# Mutational analysis of an antibody Fv against a Helicobacter HP0268 domain-containing protein

The target is an HP0268 domain-containing protein from Helicobacter.

Target sequence: MDIKLAREHINQKPVKIAIKKLEEMLEAKKTDIFYCDKENSHKEITNLIEYFAKKGKHAYCREVRYGLDEGDYMYEIHIM

Starting Fv, numbered sequentially along each chain: VH: EVQLQESGPSLVKPSQTLSLTCSVTGDSELQGRDNWIRKFPGNKLEYMGYINYLGSTNYNPSLESRISITRDTSKNQYYLQLNSVTTEDTATYFCARHDLATKATYWGQGTTLTVSS VL: QAVVTQESALTTSPGETVTLTCRSSTGAVTTSHHANWVQEKPDHLFTGLIGGTSNRAPGVPARFSGSLIGDKAALTITGAQTEDEAIYFCALWYNNLWVFGGGTKLTVL

Computed backbone of the complex, before any changes:
């Protein structure tokens, strides 16, 4: 199962990563906050949330806008 | 809050290799770009390069033959190596974290390096 | 190689609005240059103020704002305070590297 991480610049495509690899990166860096691209479908976000739920963790997701063009957003994910 | 701290020597002899460590603490997002910047006498800033959250690097072309930026994500540290230093490398060295989603930048306090015989 | 140019010095008074500018030798500054504004206070105290042209960093006072004005990036301080006396650098993103301006020394009298 893959997820698209938020793009670094407006002219780039999002980075696609396996959720297992993302989990390893979060653990290695000891962080629980990351950002997913708007191109993720509802199902892709649900799969991410369920992945962490099976491990006893809560993935809180909200739409945010940080300097993006009007109408653009990304998903802020906080694993608790 | 994100905090950065540089560590390493304050004096290095010409032709030696400078090695600096940046330690990052506090909550930050996964997606970051970890930078090295130096400030010369005379208040000029030079961007040296970065390593990002995927491990990819990019270096200022003026330094590319001498610079290496590496990391240890398990320690939340990243490193600068600058080979074959000269007195022209005397500067205050800063590490800085740029969060790619929120666009926030966090700076260390800087460490002054003198290159002298 | 791109050159980033800033005013060398500006003077303002407490309560006044002052605007610092950041010019690119390559042409108009756009959002693709991701203009960054950094404040330097004595003893090498660097604080990131603005990233991505207009995004205020957490904890930065609301009197600081970033924008594009004409062909330049701009940092505006609305209601300058005496503690805003500092050196302000801008950085513009080119070809996966930051290029810093020479800095603007702001005096608040």
């Amino acid at each position: 199962m893959d997820i698209k991480l938020a793009r670094e610049h407006i002219n780039q495509k999002p980075v696609k990563i396996a959720i297992k690899k993302l989990e390893e990166m979060l653990e290695a860096k000891k962080t629980d906050i990351f950002y997913c691209d708007k191109e993720n479908s509802h199902k892709e976000i649900t799969n991410l949330i369920e992945y962490f739920a099976k491990k006893g963790k809560h993935a809180y997701c909200r739409e945010v806008r940080y300097g993006l063009d009007e109408g653009d957003y990304m998903y802020e994910i906080h694993i608790m | 809050e994100v905090q950065l701290q540089e560590s390493g020597p304050s004096l290095v002899k010409p032709s030696q290799t400078l090695s600096l460590t940046c330690s990052v603490t506090g909550d930050s997002e996964l997606q970051g770009r970890d930078n090295w910047i130096r400030k010369f006498p005379g208040n000029k800033l030079e961007y040296m390069g970065y390593i990002n959250y995927l491990g990819s690097t990019n270096y200022n072309p003026s330094l590319e033959s001498r610079i290496s930026i590496t990391r240890d994500t398990s320690k939340n540290q990243y490193y600068l190596q600058l080979n074959s230093v000269t007195t022209e490398d005397t500067a205050t060295y800063f590490c800085a974290r740029h969060d790619l989603a929120t666009k926030a930048t966090y700076w260390g306090q800087g460490t002054t390096l003198t290159v002298s015989s | 190689q791109a050159v980033v140019t800033q005013e060398s010095a500006l003077t303002t008074s407490p309560g006044e609005t002052v605007t610092l500018t950041c010019r690119s030798s390559t042409g108009a500054v756009t959002t693709s240059h991701h203009a960054n504004w950094v404040q330097e206070k004595p003893d090498h105290l660097f604080t990131g103020l603005i990233g991505g042209t207009s995004n205020r960093a957490p904890g930065v006072p609301a009197r600081f704002s970033g924008s594009l004005i004409g062909d330049k990036a701009a940092l505006t301080i609305t209601g300058a305070q005496t503690e805003d006396e500092a050196i302000y650098f801008c950085a513009l993103w080119y070809n996966n590297l930051w290029v810093f301006g020479g800095g603007t020394k702001l005096t608040v009298l």

All structures and binding outcomes described here are computed predictions, not measurements.

## VH S28H

The VH S28H design is predicted to be an equivalent binder to its parent, the starting Fv. This CDR-H1 position hydrogen-bonds to target T31 through its backbone, which may explain why either side chain serves. VH A101 loses its packing against target M74 at no evident cost, and the parent is kept.

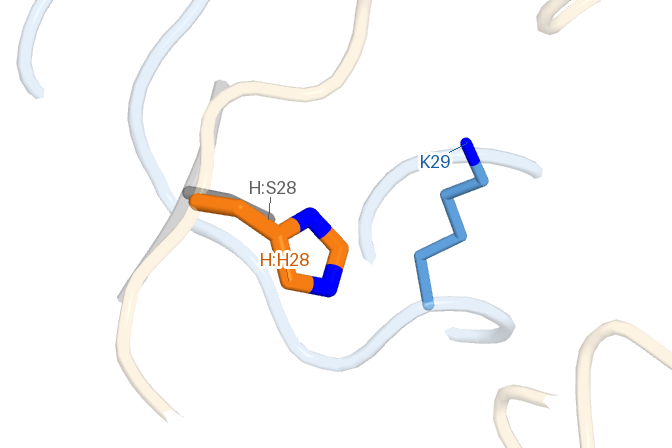
VH S28H near target K29, with the old side chain in gray, the new one in orange and target residues in blue. Dashes in these pictures mark polar contacts in a single prediction; the discussion ignores those that don't recur across predictions.

## VH L30Y and VH Y53I

Under VH L30Y and VH Y53I, predicted affinity drops steeply. In the parent, VH L30 lies against target M25, L26, T31 and F34 and shares a backbone hydrogen bond with target I33, while VH Y53 in CDR-H2 covers target L5 and M25. The design cannot be placed reliably on the target, so a poorer fit to this largely hydrophobic patch is only a conjecture. Neither mutation is kept.

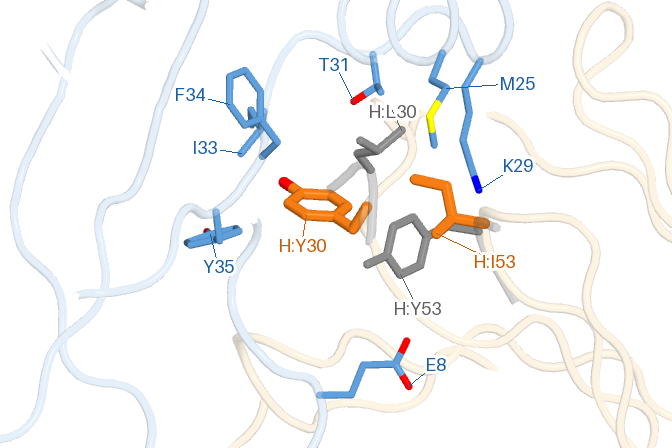
VH L30Y and VH Y53I overlaid on the parent's pose, with target M25, T31, I33 and F34.

## VH Q31I and VH L100S

Relative to the parent, VH Q31I with VH L100S greatly weakens the modelled association. VH Q31 rests on target Y35 and hydrogen-bonds to its backbone, and VH L100 in CDR-H3 lies against target E8. Isoleucine has no polar side-chain group and serine offers little packing surface, so either could be responsible, but no dependable pose emerges. The pair is discarded.

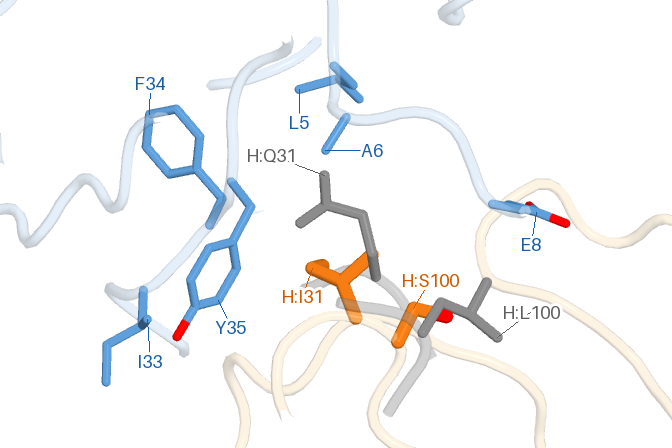
VH Q31I and VH L100S overlaid on the parent's pose, with target E8, F34 and Y35.

## VH L30P

With VH L30P in place, predicted binding falls sharply. Proline only grazes the patch around target M25 that leucine occupied, and it lacks the amide hydrogen a backbone needs to donate a hydrogen bond. Loss of both the packing and the bond to target I33 probably explains the result. Leucine stays.

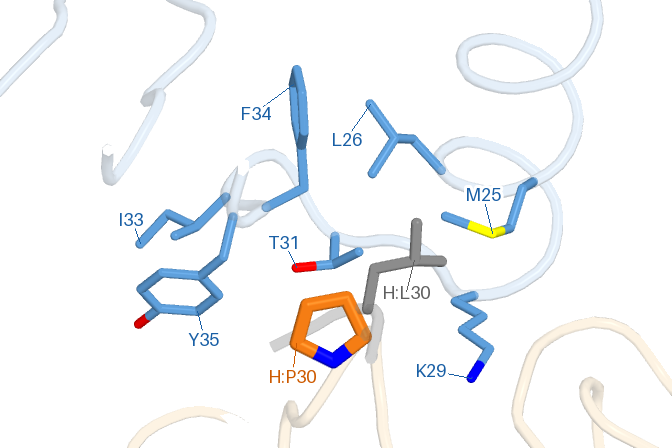
VH L30P among target M25, L26, T31, I33 and F34.

## VH R97S

The computed verdict on VH R97S is a severely impaired binder. VH R97 in CDR-H3 sits near target K29, so removing it might be expected to relieve charge repulsion. Yet serine finds no stable target contact, VH E29 leaves target Y35, and VH L30 loses its backbone bond to target I33. The arginine may support the conformation of CDR-H1, and it is retained.

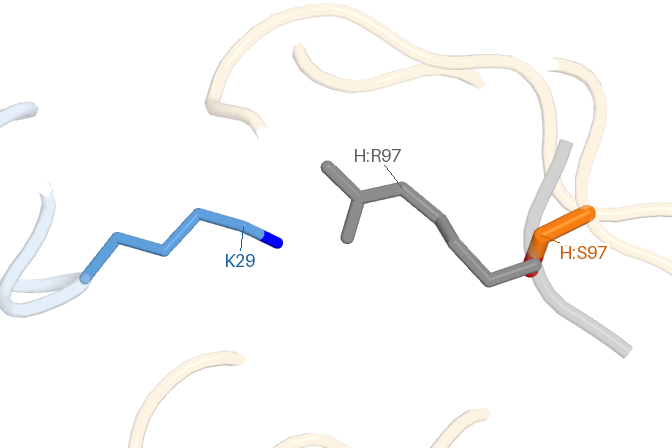
VH R97S beside target K29.

## VH G32Y and VH R33K

Under VH G32Y and VH R33K, predicted affinity moves upward. In CDR-H1, lysine preserves arginine's salt bridge to target E8 and adds packing there, although the hydrogen bond to target H9 is absent from this model. The tyrosine only brushes target K29.

Nearby, VH D27 gains a salt bridge to target K29, VH N52 meets target E8 and VH L54 reaches target L5, while VH E29 and VH L30 give up some packing. The benefit may come from this wider resettling and cannot be assigned to either mutation alone. This design becomes the parent.

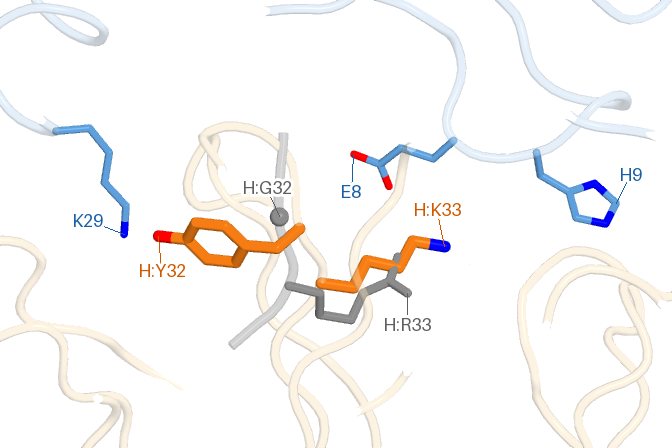
VH G32Y and VH R33K with target E8, H9 and K29.

## VH L100I and VL S54R

Compared with the parent, VH L100I with VL S54R strengthens the predicted association. Isoleucine lies against target E8 as leucine did, and the arginine in CDR-L2, like the serine before it, makes only glancing contact with target L68. The contacts do not explain the gain. Both mutations are carried forward.

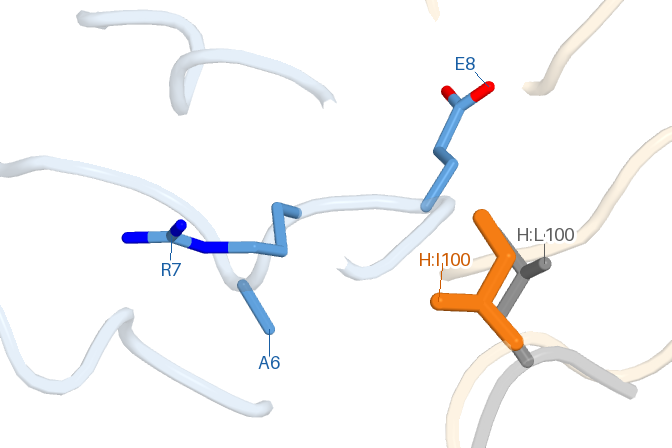
VH L100I alongside target A6, R7 and E8.

## VL H34E

With VL H34E in place, modelled binding rises. The parent's CDR-L1 histidine rests against target H9 and hydrogen-bonds to the backbone of target I10. Glutamate keeps both interactions, adds a hydrogen bond to target H9 and packs against target I10, while VL N96 gains a hydrogen bond to target Q12. A carboxylate is a good acceptor for a histidine ring, which plausibly suits it to this target loop. The mutation joins the parent.

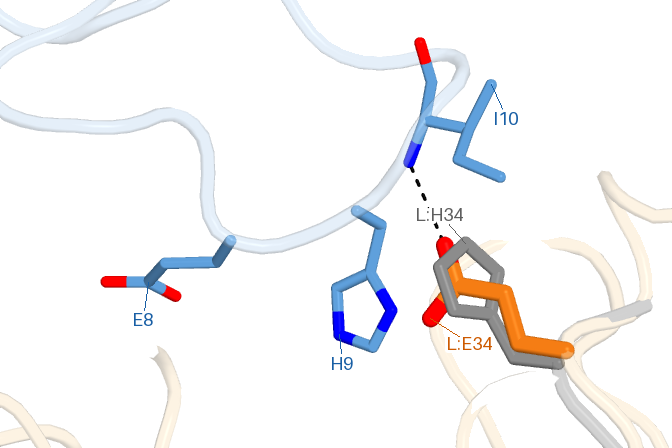
VL H34E with target E8, H9 and I10.

## VL W93R

The VL W93R design is computed to bind about as well as the parent. Tryptophan in CDR-L3 lies against target H9, and arginine maintains that contact while hydrogen-bonding to target H9 and N11. However, VL S32 loses its own bond to target N11, so gains and losses may cancel. Tryptophan is kept.

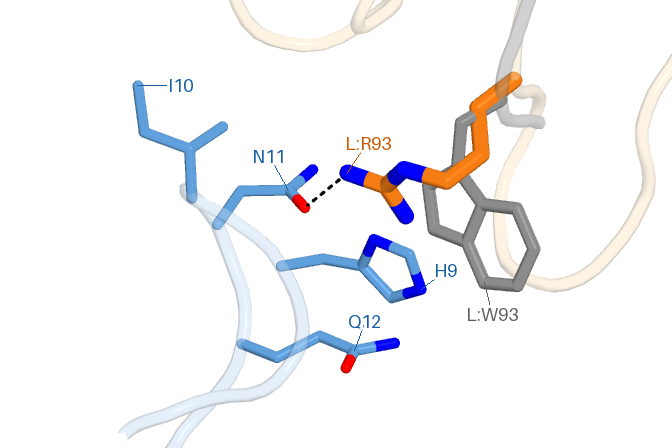
VL W93R near target H9, I10, N11 and Q12.

## VL S32L and VL N55E

Under VL S32L and VL N55E, predicted affinity hardly moves. In CDR-L1, leucine trades serine's hydrogen bond to target N11 for packing against target I10. In CDR-L2, glutamate bonds to the backbone of target G67 instead of target Y66 and lies against both. VL T31 gains contact with target D69, while VL R54 loses contact with target L68. These exchanges appear to balance, and the parent stands.

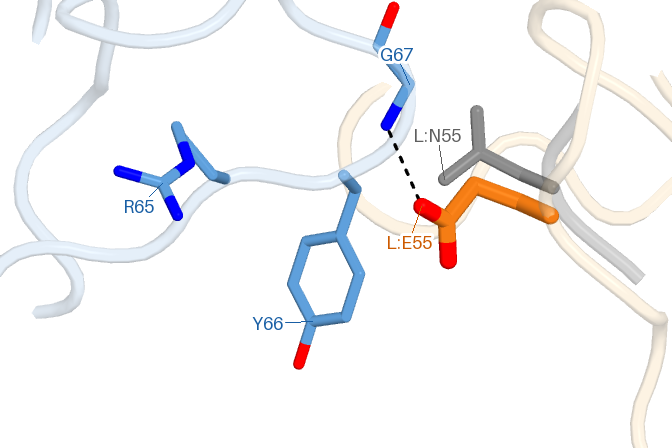
VL N55E beside target R65, Y66 and G67.

## VH L54I and VL E34H

Relative to the parent, VH L54I with VL E34H greatly weakens the computed association. VH L54 in CDR-H2 spans target L5, V15 and M25, whereas isoleucine, branched closer to the backbone, retains only target V15. Histidine still bonds to target H9 but loses glutamate's contacts with target I10, and the bond from VL N96 to target Q12 disappears. Reversing a favorable mutation probably accounts for part of the loss, and reduced hydrophobic packing may add to it. Neither change is adopted.

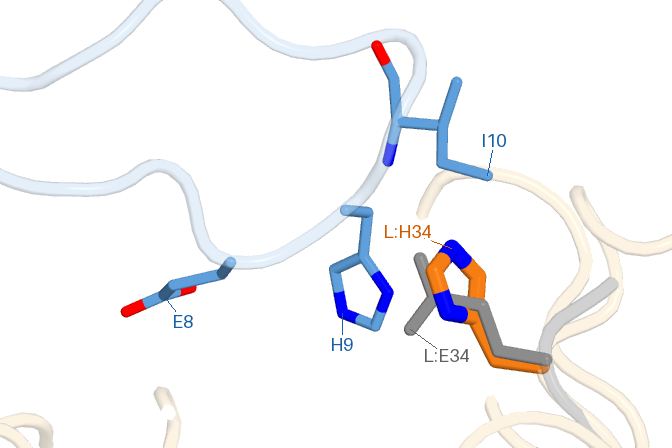
VL E34H with target E8, H9 and I10.

## VH E29R and VL E34D

With VH E29R and VL E34D in place, predicted binding stays level. Arginine in CDR-H1 packs against and hydrogen-bonds to target Y35, which VH E29 scarcely reaches. The shorter VL D34 keeps the hydrogen bond to target H9 but gives up the packing there and the contacts with target I10. A gain in one chain may offset a loss in the other, and the parent is unchanged.

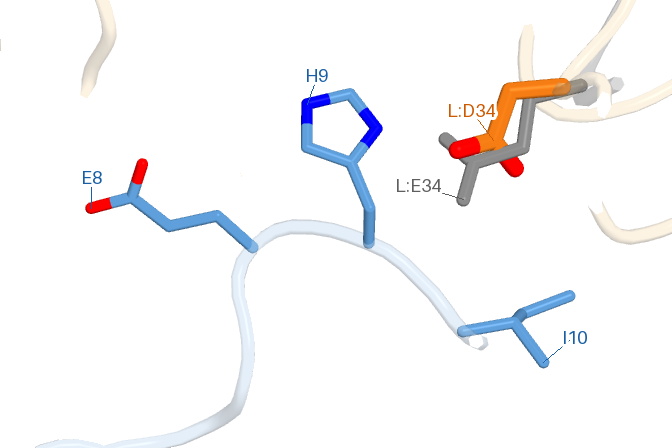
VL E34D with target E8, H9 and I10.

## VH K33Y and VH L54V

The design carrying VH K33Y and VH L54V is predicted to be an impaired binder. In the current parent, VH K33 forms a salt bridge with target E8 and also hydrogen-bonds to target H9, whereas tyrosine merely rests against that histidine. Valine, shorter than leucine, loses target L5 and V15 and only skims target M25. A new hydrogen bond from VH Y50 to target E8 apparently fails to compensate, and the pair is dropped.

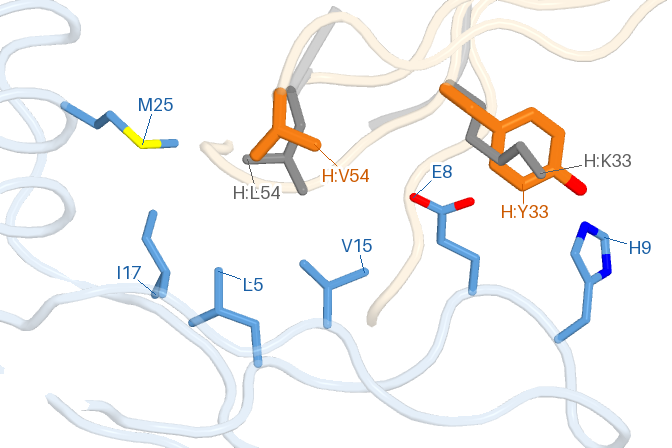
VH K33Y and VH L54V with target L5, E8, H9, V15 and M25.

## VL S32D and VL N55R

Under VL S32D and VL N55R, computed affinity is essentially unchanged. Aspartate loses serine's hydrogen bond to target N11, and arginine replaces asparagine's bond to the backbone of target Y66 with packing. VH K103 shifts from target Y66 to the backbone of target E8. Both VL positions again seem tolerant of substitution, and the parent is retained.

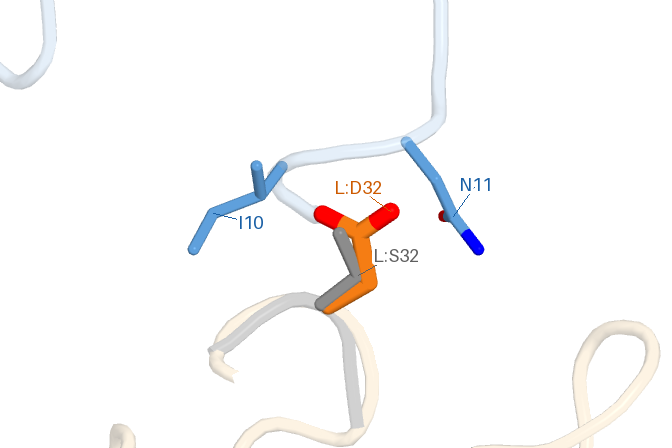
VL S32D near target I10 and N11.

## VH L30Y and VH A101K

Against the parent, VH L30Y with VH A101K weakens the predicted association. Tyrosine extends leucine's contact with target M25 to target L26, K29 and T31, and lysine in CDR-H3 adds target M74 to alanine's contact with target Y35. However, VH S28 loses its bond to target T31, VH Y53 leaves target M25, and VH L54 leaves target V15. The larger side chains may gain their contacts by displacing neighbors. Neither is kept.

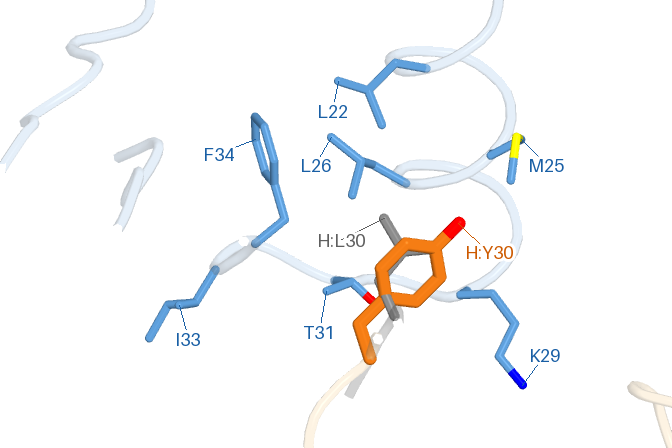
VH L30Y among target M25, L26, K29 and T31.

## VH N52T and VH I100M

With VH N52T and VH I100M in place, modelled binding falls. VH N52 in CDR-H2 hydrogen-bonds to and packs against target E8, which threonine hardly reaches. Methionine contacts target E8 as isoleucine does, so the lost asparagine interactions are the likelier cause, although neither mutation is tested alone. The parent is kept.

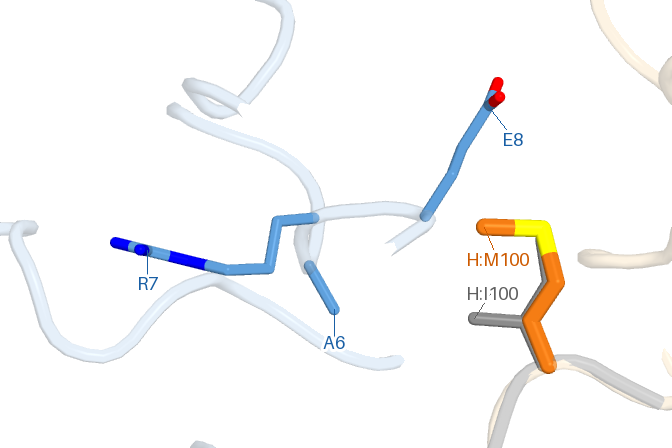
VH I100M alongside target A6, R7 and E8.

## The resulting Fv

The best design combines VH G32Y, VH R33K, VH L100I, VL S54R and VL H34E, and it is predicted to bind far better than the starting Fv.

Final sequence: VH: EVQLQESGPSLVKPSQTLSLTCSVTGDSELQYKDNWIRKFPGNKLEYMGYINYLGSTNYNPSLESRISITRDTSKNQYYLQLNSVTTEDTATYFCARHDIATKATYWGQGTTLTVSS VL: QAVVTQESALTTSPGETVTLTCRSSTGAVTTSHEANWVQEKPDHLFTGLIGGTRNRAPGVPARFSGSLIGDKAALTITGAQTEDEAIYFCALWYNNLWVFGGGTKLTVL

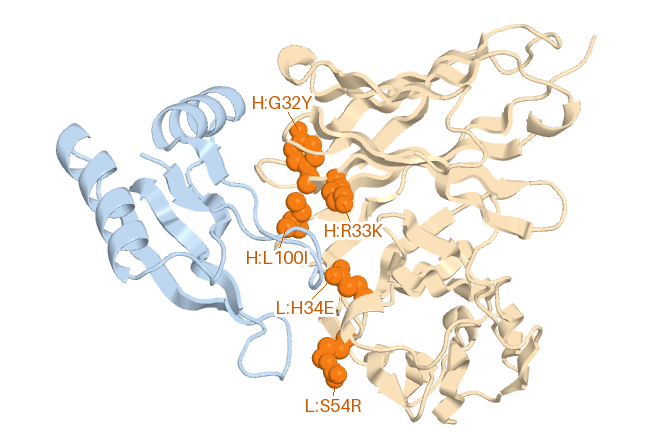
The final complex, with the target in pale blue, the binder in pale orange and side chains that differ from the start as orange spheres.

## What the predictions favor against this target

The predictions favor closely fitted polar partners for the target loop from E8 to Q12. Target E8 is served by a positive charge at VH K33, a hydrogen-bonding amide at VH N52 and aliphatic packing from VH I100. Target H9 and I10 favor VL E34, an acceptor long enough to reach both and the only improvement isolated by a single mutation.

The hydrophobic surface formed by target L5, V15 and M25 favors the leucines VH L30 and VH L54 and the aromatic VH Y53, with the amide of VH Q31 holding the backbone of target Y35. VH R97 is best retained despite the like charge nearby. By contrast, VH S28, VL S32, VL N55 and VL W93 tolerate the replacements tried, without net benefit.

The clearest changes to avoid are proline in place of VH L30 and serine in place of VH R97. Paired mutations also argue, less directly, against tyrosine at VH L30, β-branched residues at VH L54 and removal of the polar partners of target E8. Added contacts bring no assured gain in predicted binding when neighboring residues lose theirs.